Student: One phenylalanine on the target sits against a glutamate, a tyrosine and an arginine of the starting minibinder. The target is a DNA-binding MarR family transcriptional regulator, and the binder has 80 residues.

Target sequence: MEQFTAVFIRLASVEQMSFTTLGVLHTLAGSGPMRLSELTASERVTQPAMTPLVTRLERDGLAVRSPDPSDRRAVLVQVTPAGAKVVESRRKERIDRLAALAGRLDPHHRQALAASLPALLEMARLAAQPHDRPTAPLPPAQ

Starting binder: GSEEWLAVARVLFLLVYASFPELRGDPEAVFDLAATILLAIMPEEKKETGDEEIEAEVREAVERLYDEVRGNPEIRKEFQ

The predicted pose of the binder on its target:
Amino acid sequence: MEQFTAVFIRLASVEQMSFTTLGVLHTLAGSGPMRLSELTASERVTQPAMTPLVTRLERDGLAVRSPDPSDRRAVLVQVTPAGAKVVESRRKERIDRLAALAGRLDPHHRQALAASLPALLEMARLAAQPHDRPTAPLPPAQ
Amino acid sequence: GSEEWLAVARVLFLLVYASFPELRGDPEAVFDLAATILLAIMPEEKKETGDEEIEAEVREAVERLYDEVRGNPEIRKEFQ
């Protein structure tokens, strides 16, 4: 377990400088235009740190600023089509790297993980049951 | 289908969060470990049969979990 933890901490650390940038783009791609203040709250970034990041994204053609029609003092930030493509390709790249890492497992260890799948499915079914009813092993009452 | 794989992905995410206290401040690291485990669970072979469909379903589930981790304020708040 410690070896797995160390690998995944390193993966997170390598991605961390670009992960804030991707996080901003991802949030904008999913939520649509956002005020700068809403974006800072969503991304756990201070407003002084967010402003240069958005300026860089705008400079690179990945995001744009526009006036908020409901409040002239507010600025909306939104992703461009180029920015949305960056989000999609970087998500795919991350998943491809994780798949490659998974493929490096010893086949015996991979088979041991696969044998856990029925237990994971059972846990997923139990988690979907209402809290105020008895759970497994008994079926829920109608 | 991809819904069952997503349910497994969510369980793995929660198990990793619970099992690795050192990752609890970093939801992306929790995601990376959970996703890698799910990708490792998927059948090892044979791209020339139904295994390609299963791989696509698992990858879709991992993508949806990624979006949930990034886009869900409730998940992000718990990691702060």

What surrounds that phenylalanine?

Tutor: That is target F19, which meets binder helices 2 and 3. Those helices also lie along the target helix running from R91 to A102, and helix 2 reaches target F8. Binder helix 1 covers a nonpolar stretch from target L117 to A124. Every structure and every effect on binding here is a computational prediction, with nothing measured. Each mutant is compared with the template, the best design so far, and its substitutions carry forward only if it does better.

Student: What does R59W do in helix 3?

Tutor: It is predicted to be neutral. Binder R59 forms a salt bridge with target D96, whereas tryptophan rests against target I95 and D96. The added packing may offset the lost charge pair.

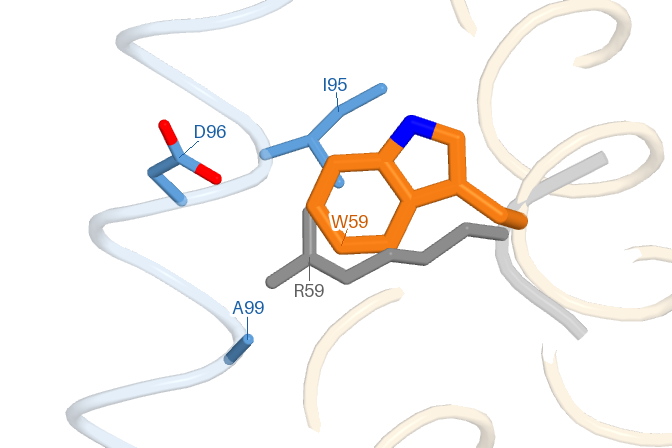
R59W beside target I95, D96 and A99, with the old side chain gray, the new one orange and target residues blue. In every panel, a dashed line is a polar contact in that particular model; the discussion ignores those that don't recur across predictions.

Student: And F31R/L39E in helix 2?

Tutor: This pair is predicted to be strongly deleterious. In the template, binder F31 lies against target L98, and binder L39 against target L98 and A99. The mutant cannot be placed reliably on the target. Charges probably suit this nonpolar patch poorly, though neither substitution can be blamed alone.

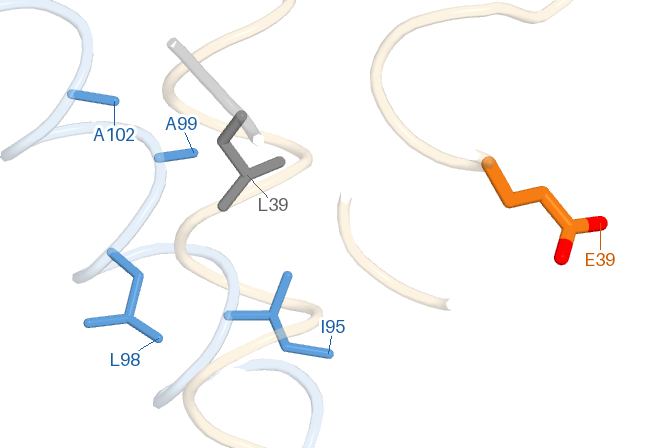
L39E overlaid on the template's pose, with target I95, L98, A99 and A102.

Student: What about L14H/T36L?

Tutor: It is predicted to boost binding, and both substitutions enter the template. In helix 2, binder T36 contacts target F8, L101 and A102; leucine keeps those and adds target F4. In helix 1, binder L14 has no consistent partner, and histidine only grazes target Q142. Replacing a hydroxyl with more hydrocarbon in a hydrophobic pocket is a plausible explanation, but the two effects aren't separated.

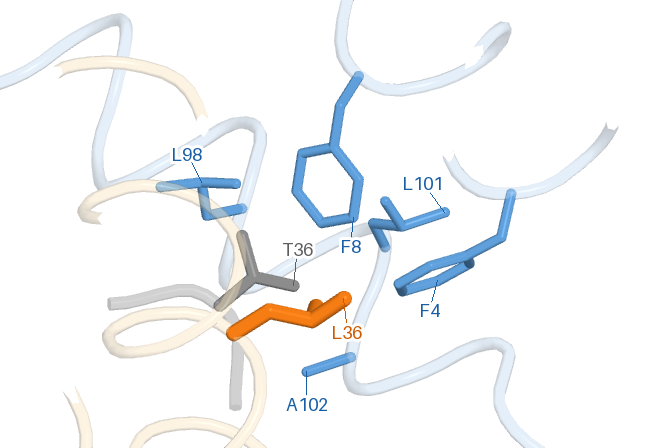
T36L among target F4, F8, L98, L101 and A102.

Student: How does A18T fare in helix 1?

Tutor: The prediction is neutral. Alanine brushes target Q142, at the end of the chain, and threonine makes no lasting contact, so little seems to be at stake.

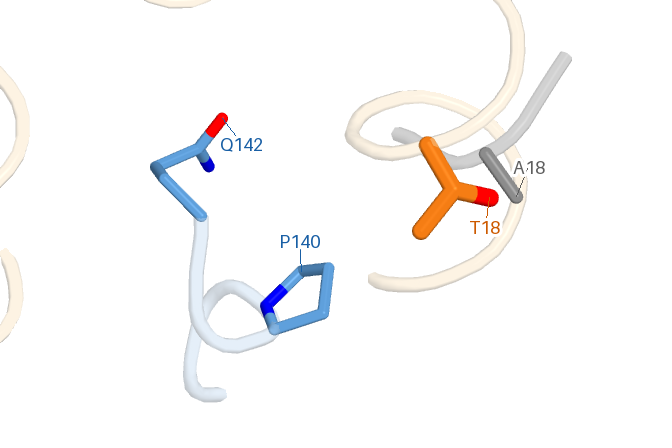
A18T near target P140 and Q142.

Student: What happens with F20E/I37L?

Tutor: That mutant is predicted to diminish binding. Binder F20, in a loop, leans on target M1, while glutamate finds no stable partner. At binder position 37, leucine sits more firmly on target L113 than isoleucine does, but elsewhere helix 2 loses contacts, including binder L33 with target F8. Removing the ring may loosen the fit, or the leucine may shift the helix.

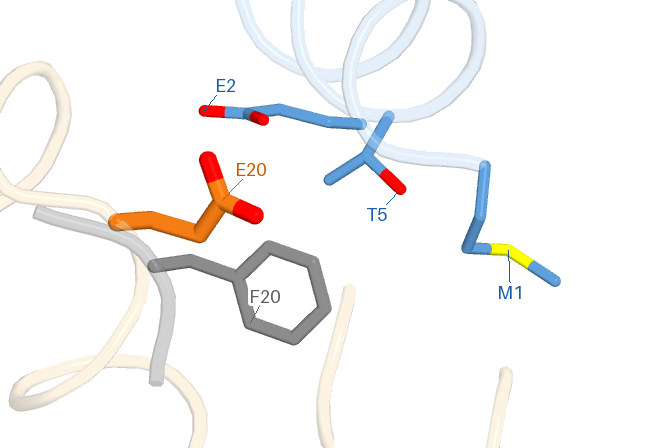
F20E with target M1, E2 and T5.

Student: And L33D/E63W?

Tutor: Binding is predicted to diminish sharply. Binder L33 in helix 2 nestles against target F4 and F8, and binder E63 in helix 3 lies along target R91 and I95. No dependable bound arrangement emerges for the mutant. A carboxylate beside aromatic rings could be costly, as could the bulk of tryptophan.

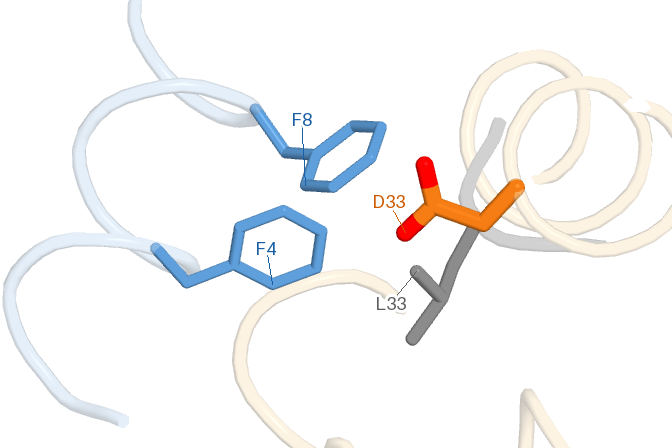
L33D overlaid on the template's pose, with target F4 and F8.

Student: What is the call on P43E/R70V?

Tutor: It is predicted to be beneficial and becomes the template. Binder R70 in helix 3 contacts target F19, L22 and H26 and hydrogen-bonds to the F19 backbone. Valine gives up that bond but keeps the packing, while binder E28 and F31 gain contacts with target F19. Binder P43 has no regular partner, and glutamate there skims target A99, G103 and R110. A compact valine may let its neighbors close in, and removing proline may steady helix 2; either could account for the gain.

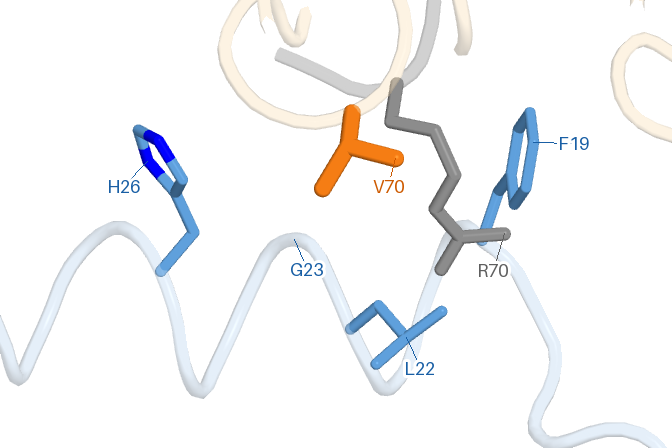
R70V against target F19, L22, G23 and H26.

Student: How about D32V/E44Y, both in helix 2?

Tutor: Together they are predicted to be highly deleterious. Binder D32 forms a salt bridge with target R94 and touches target L98, whereas valine meets target L11 and A12 instead. Tyrosine keeps binder E44's contacts with target R110, Q111 and A114 but lacks its salt bridge to R110. Losing these charge pairs may be the cause, even though binder E28 picks up a bridge to target R94.

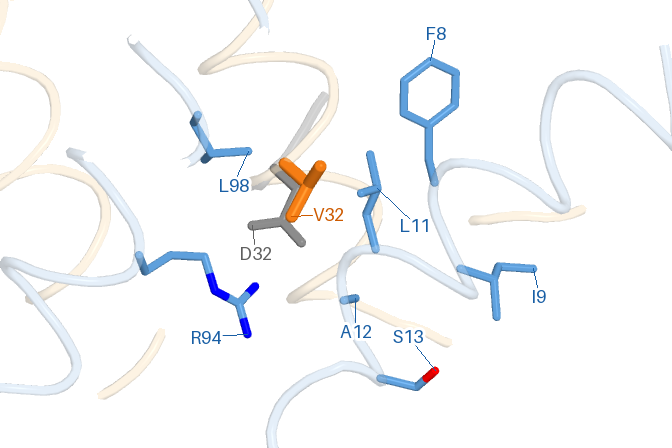
D32V with target F8, L11, A12, R94 and L98.

Student: What does V69L do in helix 3?

Tutor: It is predicted to boost binding, so it joins the template. Both valine and leucine contact target F19. With leucine, binder Y66 gains hydrogen bonds to the backbone of target V87 and R91, and binder P73 moves from target S42 to R44. This substitution stands alone, so it earns the credit; the longer side chain perhaps seats the helix better.

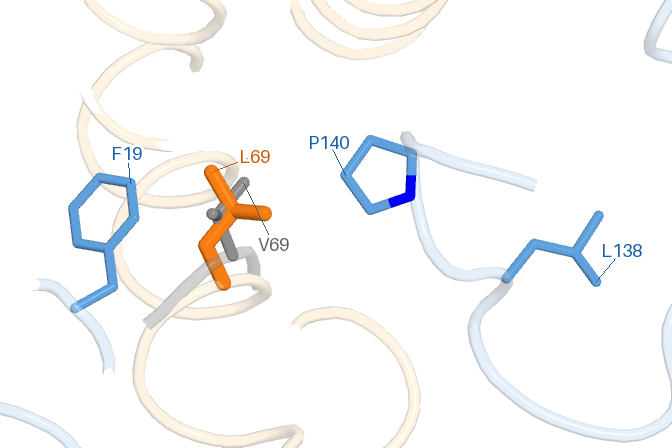
V69L with target F19, L138 and P140.

Student: And E44R/E45L in helix 2?

Tutor: The pair is predicted to be neutral. Arginine still lies against target R110, Q111 and A114, without glutamate's salt bridge to R110. Binder E45 rests on target L117, which leucine only brushes. That bridge thus looks dispensable, which points suspicion in D32V/E44Y toward D32V without clearing the tyrosine.

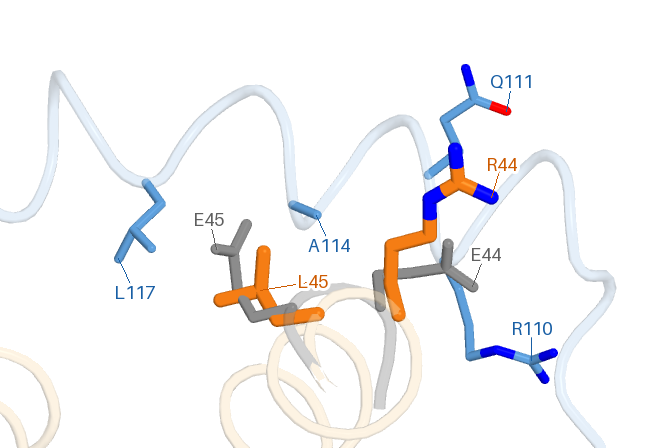
E44R/E45L beside target R110, Q111, A114 and L117.

Student: What about L69Y?

Tutor: Tyrosine is predicted to diminish binding greatly. Binder L69 sits on target F19, but the new ring contacts target L138 instead. Binder F31 also loses target F19, and binder E28 loses its hydrogen bond to that residue's backbone. With leucine ahead of both valine and tyrosine, the position seems to suit a medium aliphatic side chain.

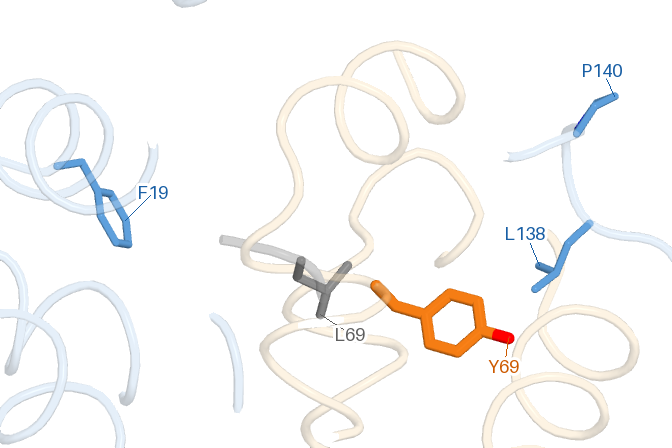
L69Y with target F19, L138 and P140.

Student: How does L12Q fare in helix 1?

Tutor: Predicted binding is essentially unchanged. Leucine lies against target L120, and glutamine hardly reaches it. This particular hydrophobic contact apparently contributes little.

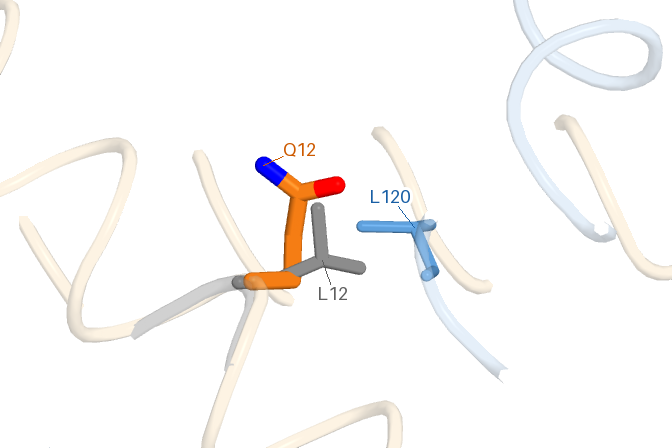
L12Q next to target L120.

Student: And E4S/L23F?

Tutor: This mutant is predicted to be neutral. Binder E4 in helix 1 contacts target L121, which the shorter serine just grazes. In the loop, binder L23 has only a faint contact with target I9, and phenylalanine has none that persists. Both positions appear peripheral in this template.

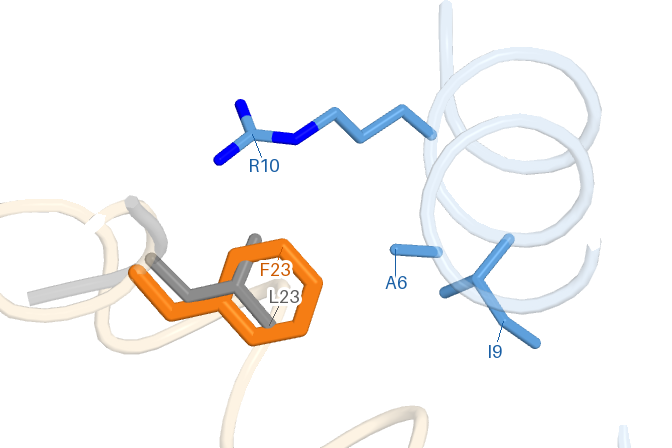
L23F near target A6, I9 and R10.

Student: What comes of E45D/I75L?

Tutor: A neutral effect is predicted. Shortening binder E45 removes its contact with target L117, and I75L in helix 4 drops a glancing touch on target P140. Together with E45L, this suggests that binder position 45 matters little.

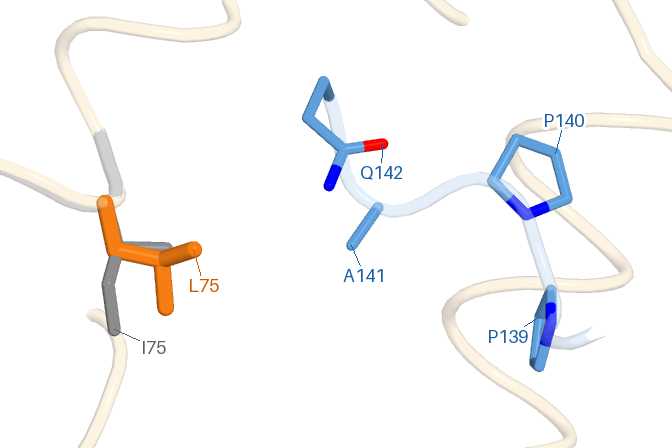
I75L beside target P139, P140, A141 and Q142.

Student: What does L33Y do?

Tutor: It is predicted to be neutral. In this template binder L33 contacts target I9. Tyrosine lies against target F8 and L11 and hydrogen-bonds to the backbone of target V7 and F8, while binder L36 loses its contact with target F8. Gains and losses may cancel, so new hydrogen bonds need not mean a better design.

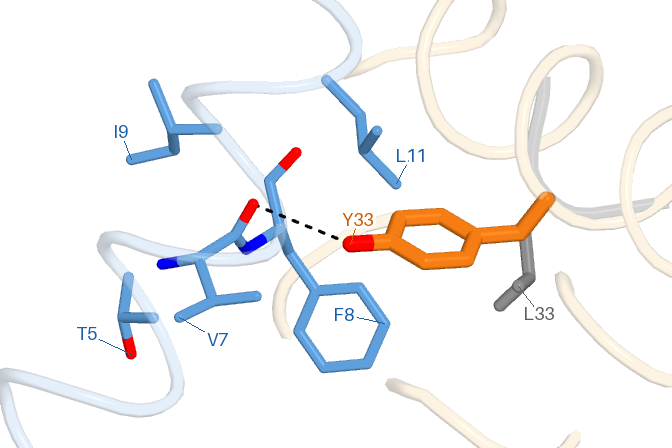
L33Y among target T5, V7, F8, I9 and L11.

Student: And R10K/E28S?

Tutor: Here too the prediction is neutral. In helix 1, lysine settles against target L138, which arginine only skims. In helix 2, serine gives up binder E28's contacts with target S18 and R94 but keeps both the packing and the backbone hydrogen bond with target F19. Those may be the useful part of its role.

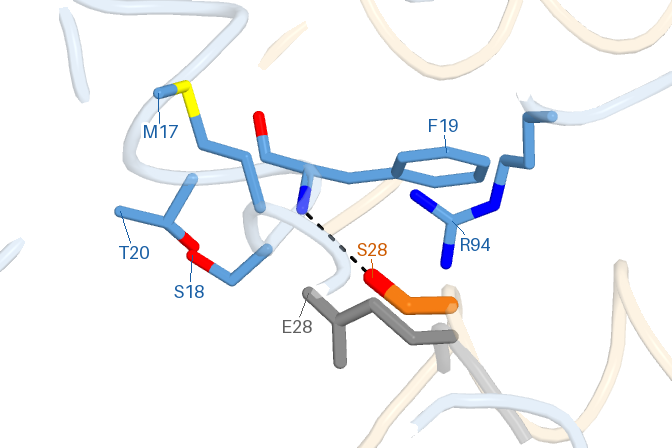
E28S with target M17, S18, F19, T20 and R94.

Student: How about E63A?

Tutor: Alanine is predicted to leave binding about the same. It retains glutamate's contact with target R91 and loses the one with target I95. A long side chain seems unnecessary here, though that doesn't tell us whether the earlier tryptophan fits.

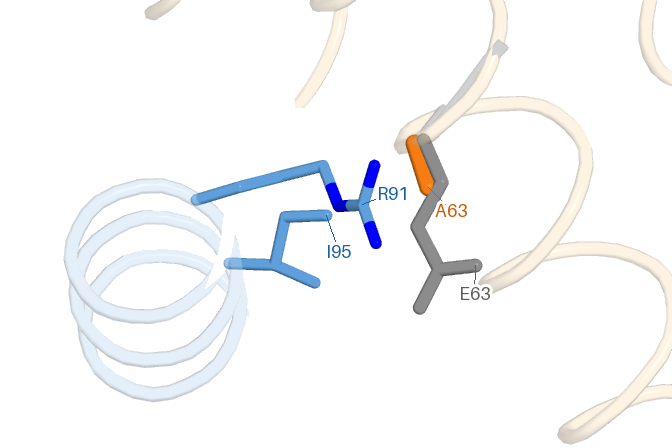
E63A beside target R91 and I95.

Student: What happens with R10M/L39K?

Tutor: It is predicted to be severely deleterious. Methionine loses binder R10's light touch on target L138. Binder L39 covers target L98 and A99, whereas lysine leaves L98 and lies on target A99 and A102. Binder Y66 also loses its hydrogen bonds to the target backbone, and binder R59 ends up near the like-charged target K92. Both mutants that put a charge at binder position 39 fare very badly, suggesting it needs a nonpolar residue, although each carries a second substitution.

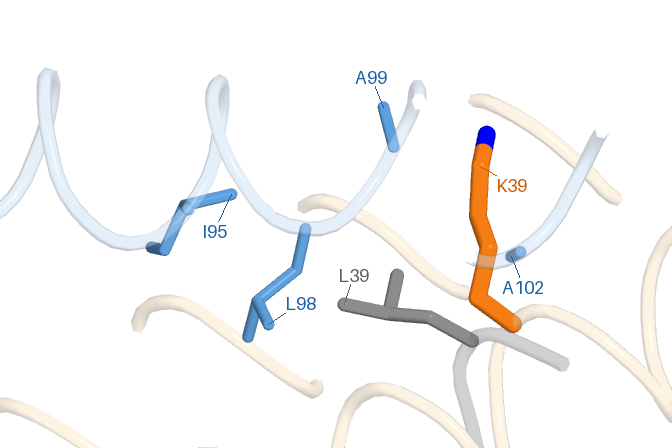
L39K with target I95, L98, A99 and A102.

Student: Which design comes out best overall?

Tutor: The one carrying L14H/T36L/P43E/V69L/R70V. It is predicted to bind far better than the start, and its interface is modelled with confidence.

Final binder: GSEEWLAVARVLFHLVYASFPELRGDPEAVFDLAALILLAIMEEEKKETGDEEIEAEVREAVERLYDELVGNPEIRKEFQ

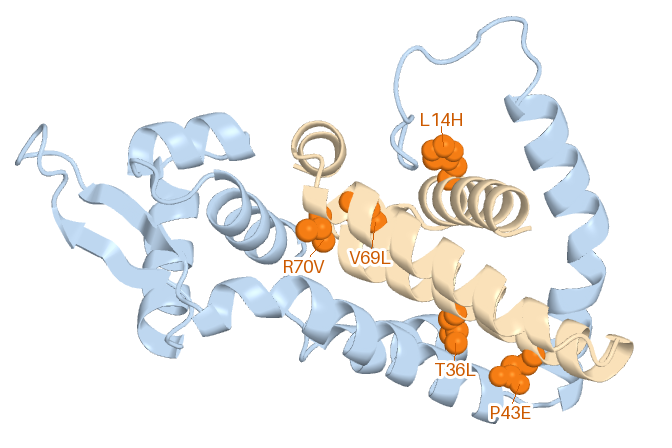
The final complex, with the target pale blue, the binder pale orange and the side chains that differ from the start as orange spheres.

Student: So what does this target want from a binder?

Tutor: The predictions favor close nonpolar packing around target F19. The clearest case is leucine at binder position 69, alongside binder F31, Y66 and V70. They also favor leucine at binder position 36, against target F8, L101 and A102, and at position 39, against target L98 and A99, plus aspartate at position 32 to pair with target R94. The preferences at 31, 32, 36, 39 and 70 are inferred from paired substitutions, so they are less certain.

Binder positions 4, 10, 12, 18, 23, 28, 44, 45, 59, 63 and 75 each accept at least one replacement with little predicted effect, and position 33 accepts tyrosine. The predictions argue against tyrosine at binder position 69 and, more tentatively, against losing binder D32 or putting charges at positions 20, 31, 33 and 39, which face largely nonpolar parts of the target.